# Side-chain replacements in a minibinder against a Microbacterium nuclease

The starting design was a 93-residue minibinder, modelled with two of its helices, a strand and nearby loops against a short helix of a nuclease from Microbacterium. All structures and outcomes here came from computed predictions of the interface, with no affinity measured.

Target sequence: MSRTISSTVHPIQRCMASANPAAWWDGLVSRVDGAEVSIVLLNGETVLVRVVGPTVDIAAGEPVGYHPVAELLSASAILTTARVA

Starting binder sequence: NIPYNTPDYLGFIFEFDDEGFVIVRAVDGEPVRANITELLRLLGVSPKEWLEFFEEAEQLDSPNEEIVPIPREIGERLIPVIEELKRRAAAAQ

Predicted complex (target, then binder):
């Protein structure tokens, strides 16, 4: 996964996610509305998260991961902070 | 600027890795390496509270970027947690 560093993510969040890799929720982006991102999980459930920070370039249909413990959204080779709305 | 040892704060040094471990010490103490989830459990601090401490600390100007000013009440709890983790590490040898 290739990426440029411009994240609002603390090193602590990466550490916390690595300490609990089973906590990732995997899915696809179903809708993007400003800072709000709707995710359809592999189990068919939908979760809404709100991105904290200035810019996210995420498109519907993209594969995405959300780590609820570390508050990380992984999309388009970028990690960003996001919280369940 | 925030001092390293004030009525409100105690200073600690943290090194986080990508494998889920943290090396932590008080400014004038010896370090221990521990799983971050175990550290938080012993400290009695939720992951959310933990992230909030570091977000707040980042907004404070610090002359030494390595030192994190932890709220005193939490820092006082962290000291014995570090010692317990050292004891556990020694016992695992």
């Amino acid at each position: 996964m290739s990426r440029t560093i411009s994240s609002t993510v603390h090193p602590i969040q990466r550490c916390m996610a690595s300490a609990n890799p089973a906590a990732w929720w995997d899915g696809l982006v179903s809708r993007v509305d400003g800072a709000e991102v709707s995710i359809v999980l592999l189990n068919g459930e939908t979760v809404l998260v709100r991105v904290v920070g200035p810019t996210v370039d995420i498109a519907a249909g993209e594969p995405v991961g959300y780590h609820p413990v570390a508050e990380l959204l992984s999309a388009s080779a970028i990690l960003t902070t996001a919280r369940v709305a | 600027n925030i001092p390293y040892n004030t009525p409100d704060y105690l200073g600690f040094i943290f090194e986080f890795d990508d494998e889920g471990f943290v090396i932590v010490r008080a400014v004038d103490g010896e370090p221990v390496r521990a799983n971050i989830t175990e550290l938080l459990r012993l400290l009695g601090v939720s992951p959310k509270e933990w992230l909030e401490f570091f977000e707040e600390a980042e907004q404070l100007d610090s002359p030494n970027e390595e030192i994190v000013p932890i709220p005193r009440e939490i820092g006082e709890r962290l000291i014995p947690v570090i010692e317990e983790l050292k004891r556990r590490a020694a016992a695992a040898q």

The target helix presented a hydrophobic patch made of I12, C15 and M16. Binder F16, on strand 1, lay against target I12 and C15, while binder I36, on helix 1, covered target C15 and M16. From binder helix 2, P47 met target M16 and V69, L51 met target I12, Q13 and M16, and F54 rested on target I12.

Polar contacts lined the rim. Binder D18 formed a salt bridge with target R14 and a backbone hydrogen bond to target S18, binder E55 paired with target R83, and binder E58 hydrogen-bonded to target H10. Below, residues belong to the binder unless marked as the target's.

## Around the target's hydrophobic patch

In trial 1, G20Q+E55T seemed unfavorable to predicted binding when placed in the starting design. G20 had sat in a loop grazing target C15, S18 and A19, where a glutamine may not have had room. Threonine at 55 also removed the charge that paired with target R83. The variant could not be placed reliably on the target, and either replacement could have been responsible.

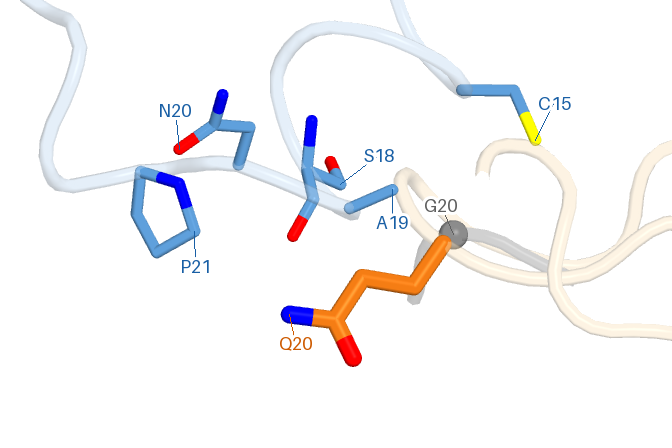
G20Q overlaid on the earlier pose near target C15, S18 and A19, with the old side chain gray, the new one orange and target residues blue. The close-ups each come from a single predicted structure, whose polar contacts are dashed; only those that persist from model to model count as bonds in the text.

Trial 2, F16M+L51W, made a binder predicted to be inferior to the current lead, still the starting design. Both original residues had touched target I12, and the variant had no dependable pose. Methionine gave up a flat ring and tryptophan added considerable bulk, so either might have spoiled the fit.

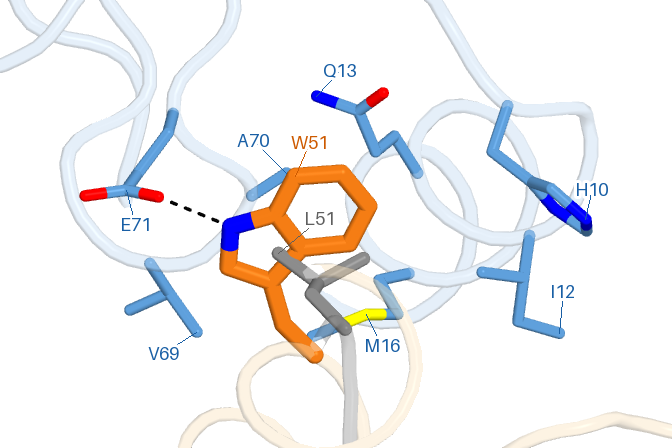
L51W beside target I12, Q13, M16 and neighboring residues.

With F16V+F54L in trial 3, predicted binding suffered. The phenylalanines had flanked target I12, with F16 also reaching target C15. Smaller side chains plausibly left that surface less well covered, although the model was too uncertain to show new contacts.

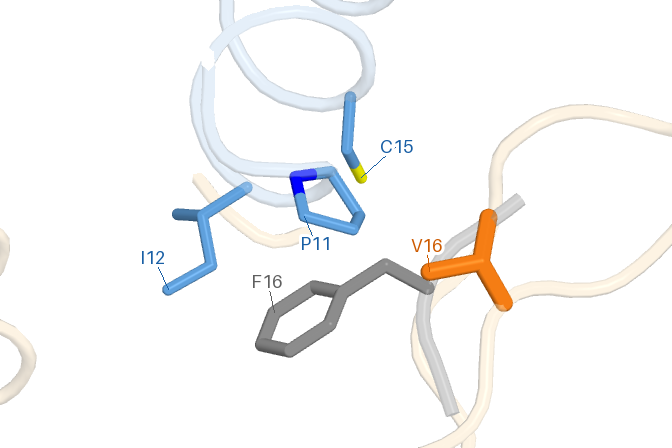
F16V overlaid on the earlier pose, with target P11, I12 and C15.

The I36M complex in trial 4 was predicted to bind about as tightly as the current lead. Methionine covered target C15 and M16, as isoleucine had. Elsewhere, T37 gained a hydrogen bond to the backbone of target A19, but L51 lost target Q13 and E55 came near the like-charged target E71. These shifts may have offset one another, and I36 stayed.

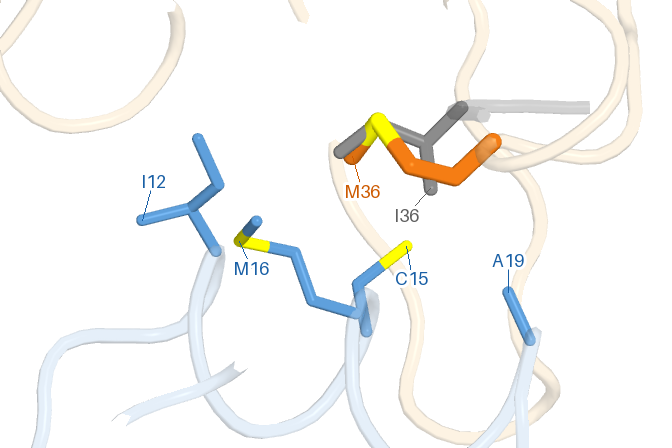
I36M among target I12, C15, M16 and A19.

## The rim near target S18 and A19

Benchmarked against the current lead, N35F in trial 5 ranked lower for predicted binding. N35, on strand 3, had only brushed target A19, and the variant gave no trustworthy pose. Such a slight original contact did little to explain the loss.

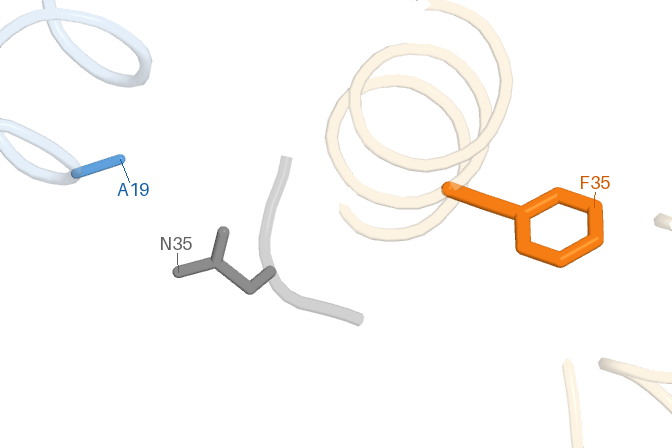
N35F superimposed on the earlier pose beside target A19.

In trial 6, T37W+E58L appeared inconsequential for predicted binding. T37, on helix 1, had hardly reached target A19, whereas tryptophan lay against target M16, A19, N20 and V69 and hydrogen-bonded to the backbone of target M16. Leucine at loop position 58 traded the hydrogen bond to target H10 for packing. F16 also gained target P11, and K48 formed a salt bridge with target E71. The broader contact brought no clear advantage, and neither replacement was kept.

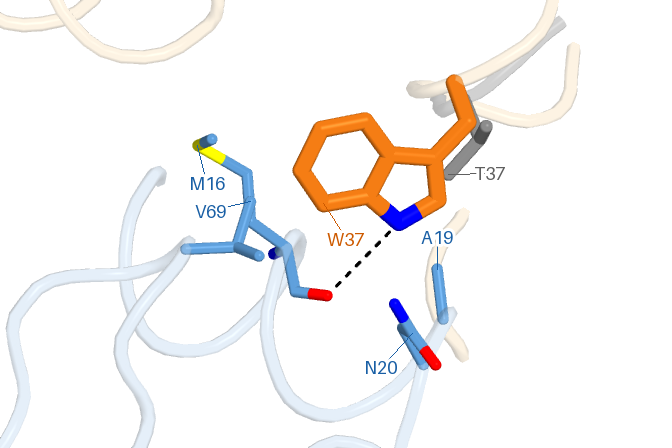
T37W from the paired replacement, with target M16, A19, N20 and V69.

T37W alone, in trial 7, left the binder on par with the current lead in modelled binding. The ring again reached target A19, N20 and V69, while L51 lost target Q13. Tryptophan thus looked merely tolerated, which argued against E58L having masked a benefit in the previous trial.

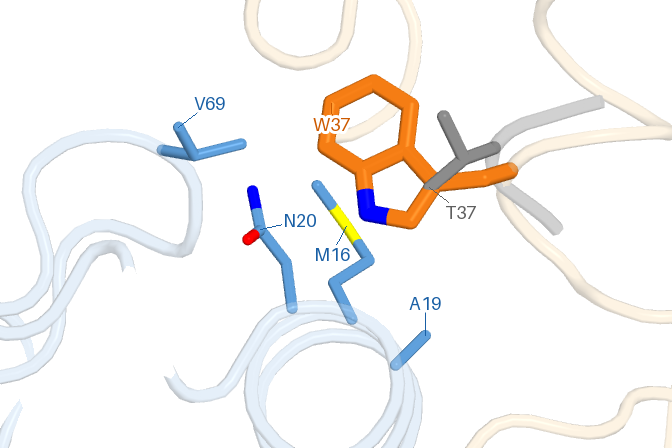
T37W alone, facing target M16, A19, N20 and V69.

With G20Y in trial 8, computed binding worsened. The glycine's light contact with target C15, S18 and A19 gave way to a complex with no reliable arrangement. This replacement isolated position 20 and suggested that the loop needed either glycine's small size or its unusual backbone freedom.

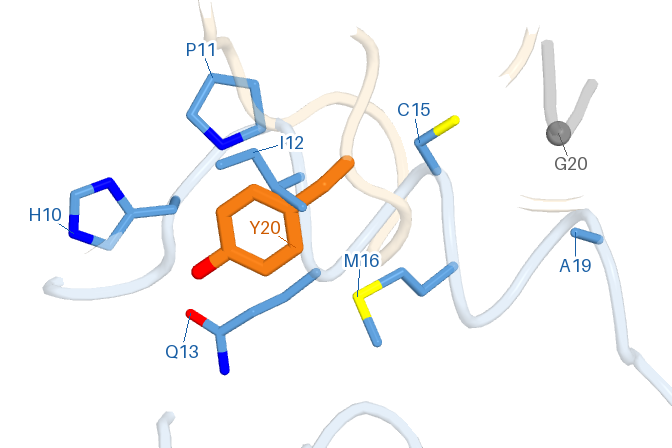
G20Y overlaid on the earlier pose near target I12, C15, M16 and A19.

The E19S+A90E complex in trial 9 was expected to bind about as tightly as the current lead. Loop position 19 skimmed target S18 with either side chain, and position 90, on helix 3, had no consistent target contact before or after. Both charge changes probably lay too far toward the outside to matter, and neither was retained.

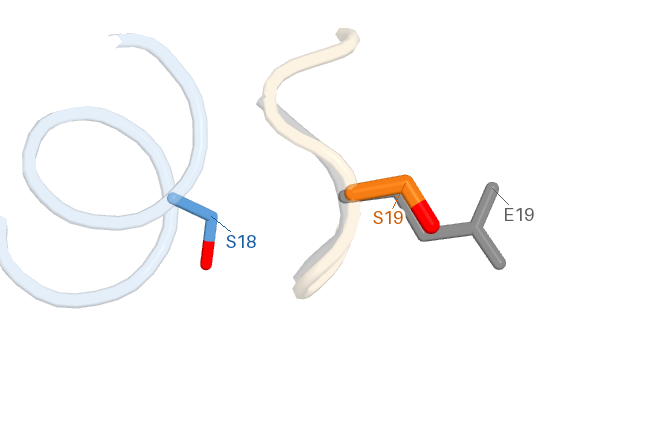
E19S next to target S18.

## The helices and loop facing target C15 and M16

Compared with the current lead, L40I in trial 10 ranked far higher for predicted binding and was carried forward. L40, on helix 1, had made no stable target contact, and isoleucine only just reached target M16. Around it, W50 gained packing against target M16, while P47 lost that contact and L51 lost target Q13. Isoleucine branches closer to the backbone than leucine, so it may have altered how the helices settled around the target methionine. The direct contact alone seemed too small to explain the gain.

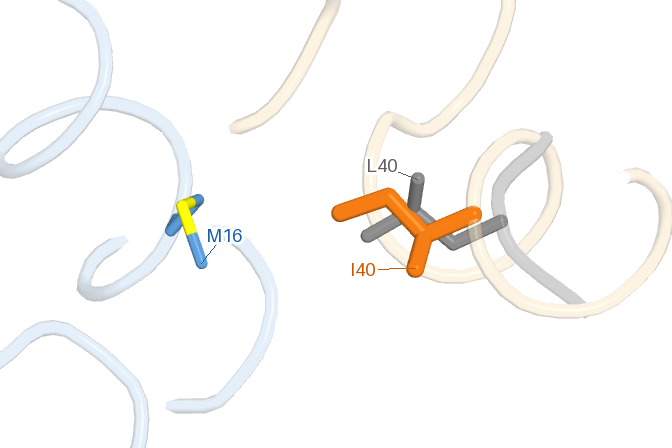
L40I beside target M16.

In trial 11, I36M+W50E seemed strongly unfavorable to predicted binding in the new lead. I36 had covered target C15 and M16, and W50, on helix 2, had covered target I12 and M16. No credible pose remained. Burying a glutamate against that hydrophobic surface was the likelier problem, since I36M had been tolerated alone, though only before L40I was present.

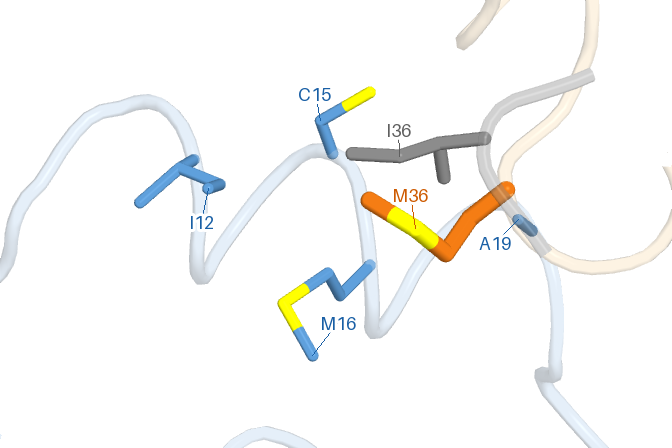
I36M superimposed on the earlier pose, with target I12, C15, M16 and A19.

Trial 12, L51F, made the binder inferior to the current lead in predicted binding. In that lead, leucine touched target I12, M16 and E71, whereas phenylalanine touched target I12, Q13, M16 and A70. I40 and P47 settled against target M16 and T37 hydrogen-bonded to target N20, but W50 lost its hold on target M16. The larger ring may have disturbed a better arrangement despite the added contacts.

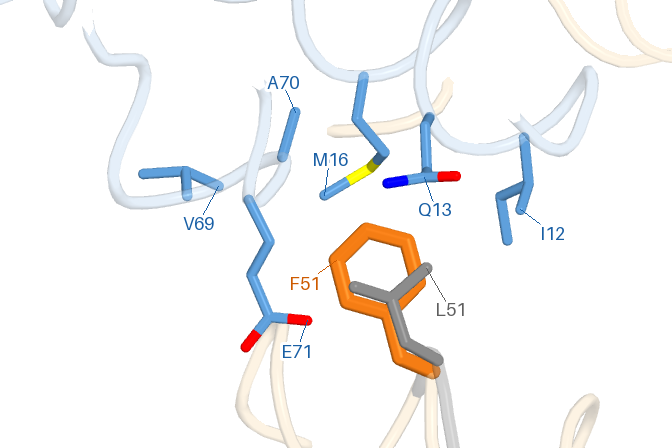
L51F among target I12, Q13, M16, V69, A70 and E71.

As for F21N in trial 13, predicted binding was essentially unaffected. Both side chains at this strand 2 position only grazed target C15, suggesting that the ring contributed little to the interface. L51 picked up target A70, E58 lost its hydrogen bond to target H10, and the current lead stood.

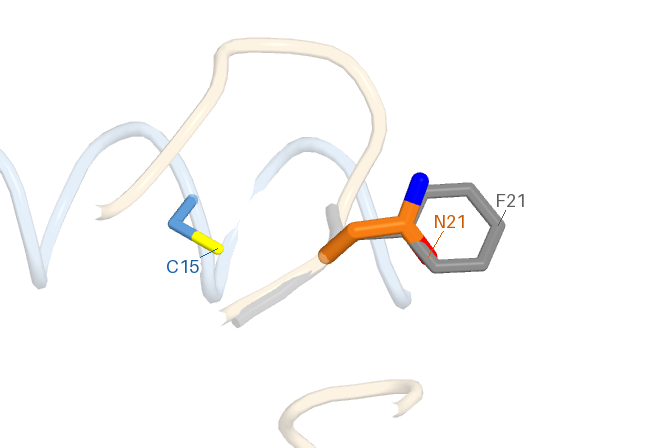
F21N near target C15.

The G20F+F21L complex in trial 14 was predicted to bind far less tightly than the current lead. G20 had lain close to target C15, S18 and A19, and F21 close to target C15, but the variant found no convincing placement. Because position 21 had accepted asparagine and G20Y had fared poorly alone, the ring at position 20 was the more probable cause.

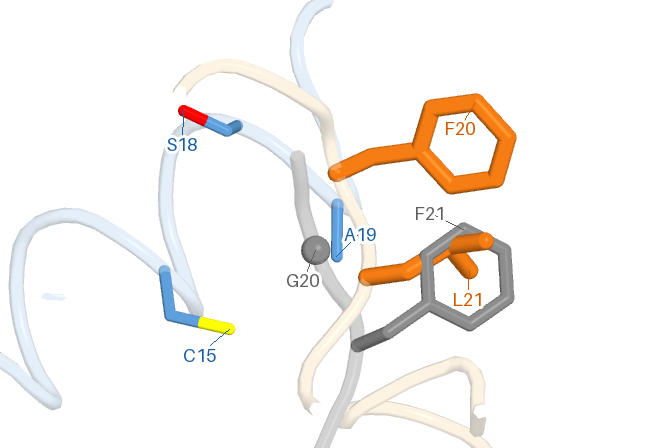
G20F+F21L with target C15, S18 and A19.

## From target H10 across to V69

Set against the current lead, I36V+E66F in trial 15 ranked higher for predicted binding, and both replacements were kept. The smaller valine still covered target C15 and M16. E66, on strand 4, had lacked a lasting contact, whereas phenylalanine lay against target H10 and P11, whose rings suit an aromatic partner. F16 and F54 also gained target H10 as E58 lost its hydrogen bond there, and L51 exchanged target I12 for target A70. Extending the packed surface was a plausible explanation, but neither replacement was tested alone.

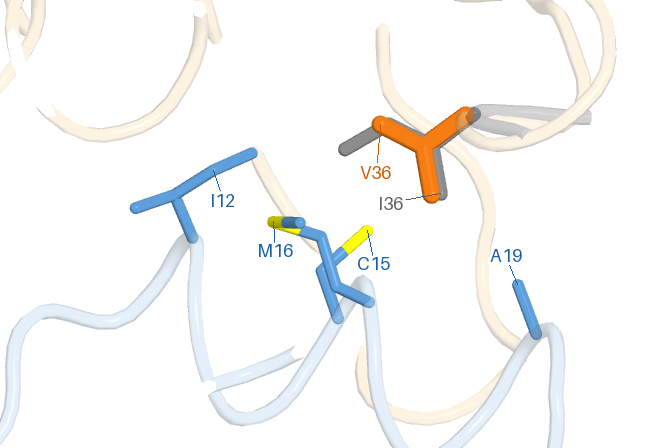
I36V facing target I12, C15, M16 and A19.

In trial 16, D18T+W50F appeared to make little difference to predicted binding and was not adopted. Threonine lost the backbone hydrogen bond that D18 had made to target S18. Phenylalanine at 50 kept target I12 but gave up target M16, while L51 gained target I12 and Q13. Apparently neither original residue was indispensable, at least with a hydrophobic side chain remaining at 50.

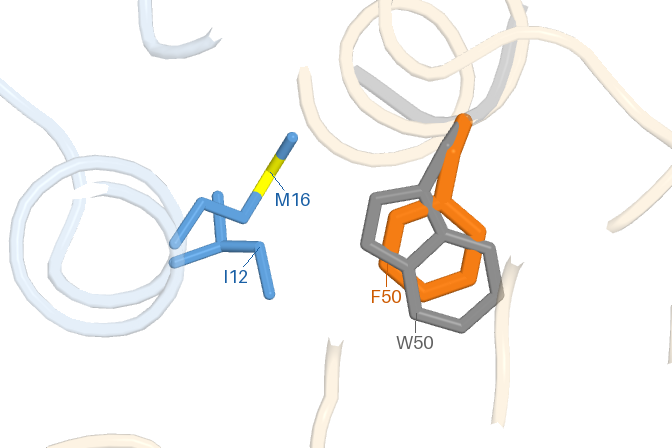
W50F beside target I12 and M16.

Trial 17, T37M+W50M, made the binder superior to the current lead in predicted binding, and the pair was carried forward. T37 had only skirted target A19 and N20, while methionine lay across target M16, A19 and V69. M50 kept target I12 but no longer reached target M16. F16 also lost target H10, and E55 lost its salt bridge to target R83. The flexible methionines may have shared the patch more comfortably, with position 37 taking over coverage of target M16, though their separate contributions were unresolved.

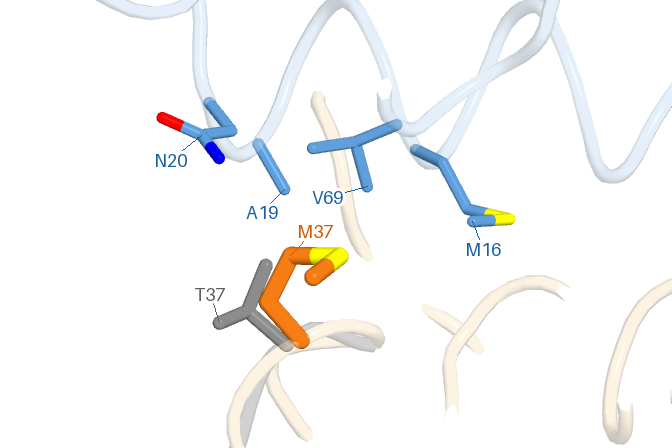
T37M among target M16, A19, N20 and V69.

With P47T+F66M in trial 18, predicted binding suffered relative to the current lead. Threonine kept proline's contact with target V69 and added target M16. Methionine at 66 retained target P11 but lost target H10, and M37 lost target A19. Giving up the aromatic ring, proline's rigidity in helix 2, or both could have accounted for the decline.

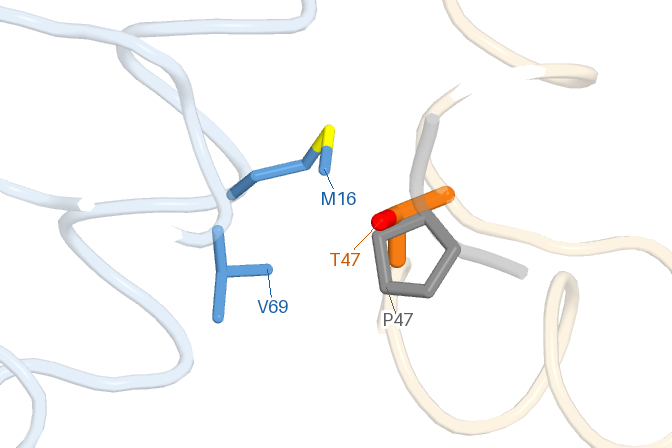
P47T next to target M16 and V69.

## The interface as a whole

The best design came from trial 17 and carried I36V+T37M+L40I+W50M+E66F. It ranked far above the starting design for predicted binding, and its interface was modelled with confidence.

Final binder sequence: NIPYNTPDYLGFIFEFDDEGFVIVRAVDGEPVRANVMELIRLLGVSPKEMLEFFEEAEQLDSPNEFIVPIPREIGERLIPVIEELKRRAAAAQ

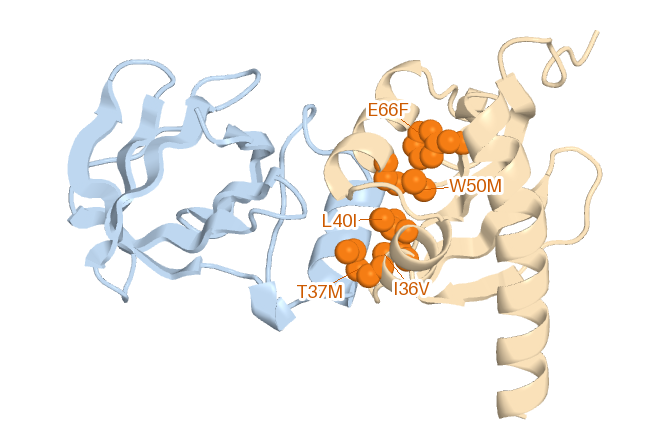
The whole final complex, with the target pale blue, the binder pale orange and side chains that differ from the start as orange spheres.

The predictions favored a close hydrophobic fit around target I12, C15 and M16, extended toward target H10 and P11. Phenylalanines at 16, 54 and 66 covered the stretch from target H10 to C15, with M50 also on target I12. V36, M37, I40 and L51 surrounded target M16, and P47 rested on target V69. Isoleucine at 40 had the clearest individual support, since the other retained replacements arrived in pairs.

At the rim, D18 paired with target R14 and K48 with target E71, although K48 also lay near the like-charged target R83. Polar contacts looked more negotiable than the core, as those made by D18, E55 and E58 each disappeared in a variant that held level or improved.

The predictions favored keeping glycine at 20 and avoiding aromatic bulk at 35 and 51. With less certainty, because the evidence came from paired replacements, they also argued against a negative charge at 50 and against giving up the rings at 16, 54 and 66. Broader contact did not reliably help, and what this target appeared to reward was nonpolar side chains shaped to fit together around its short helix.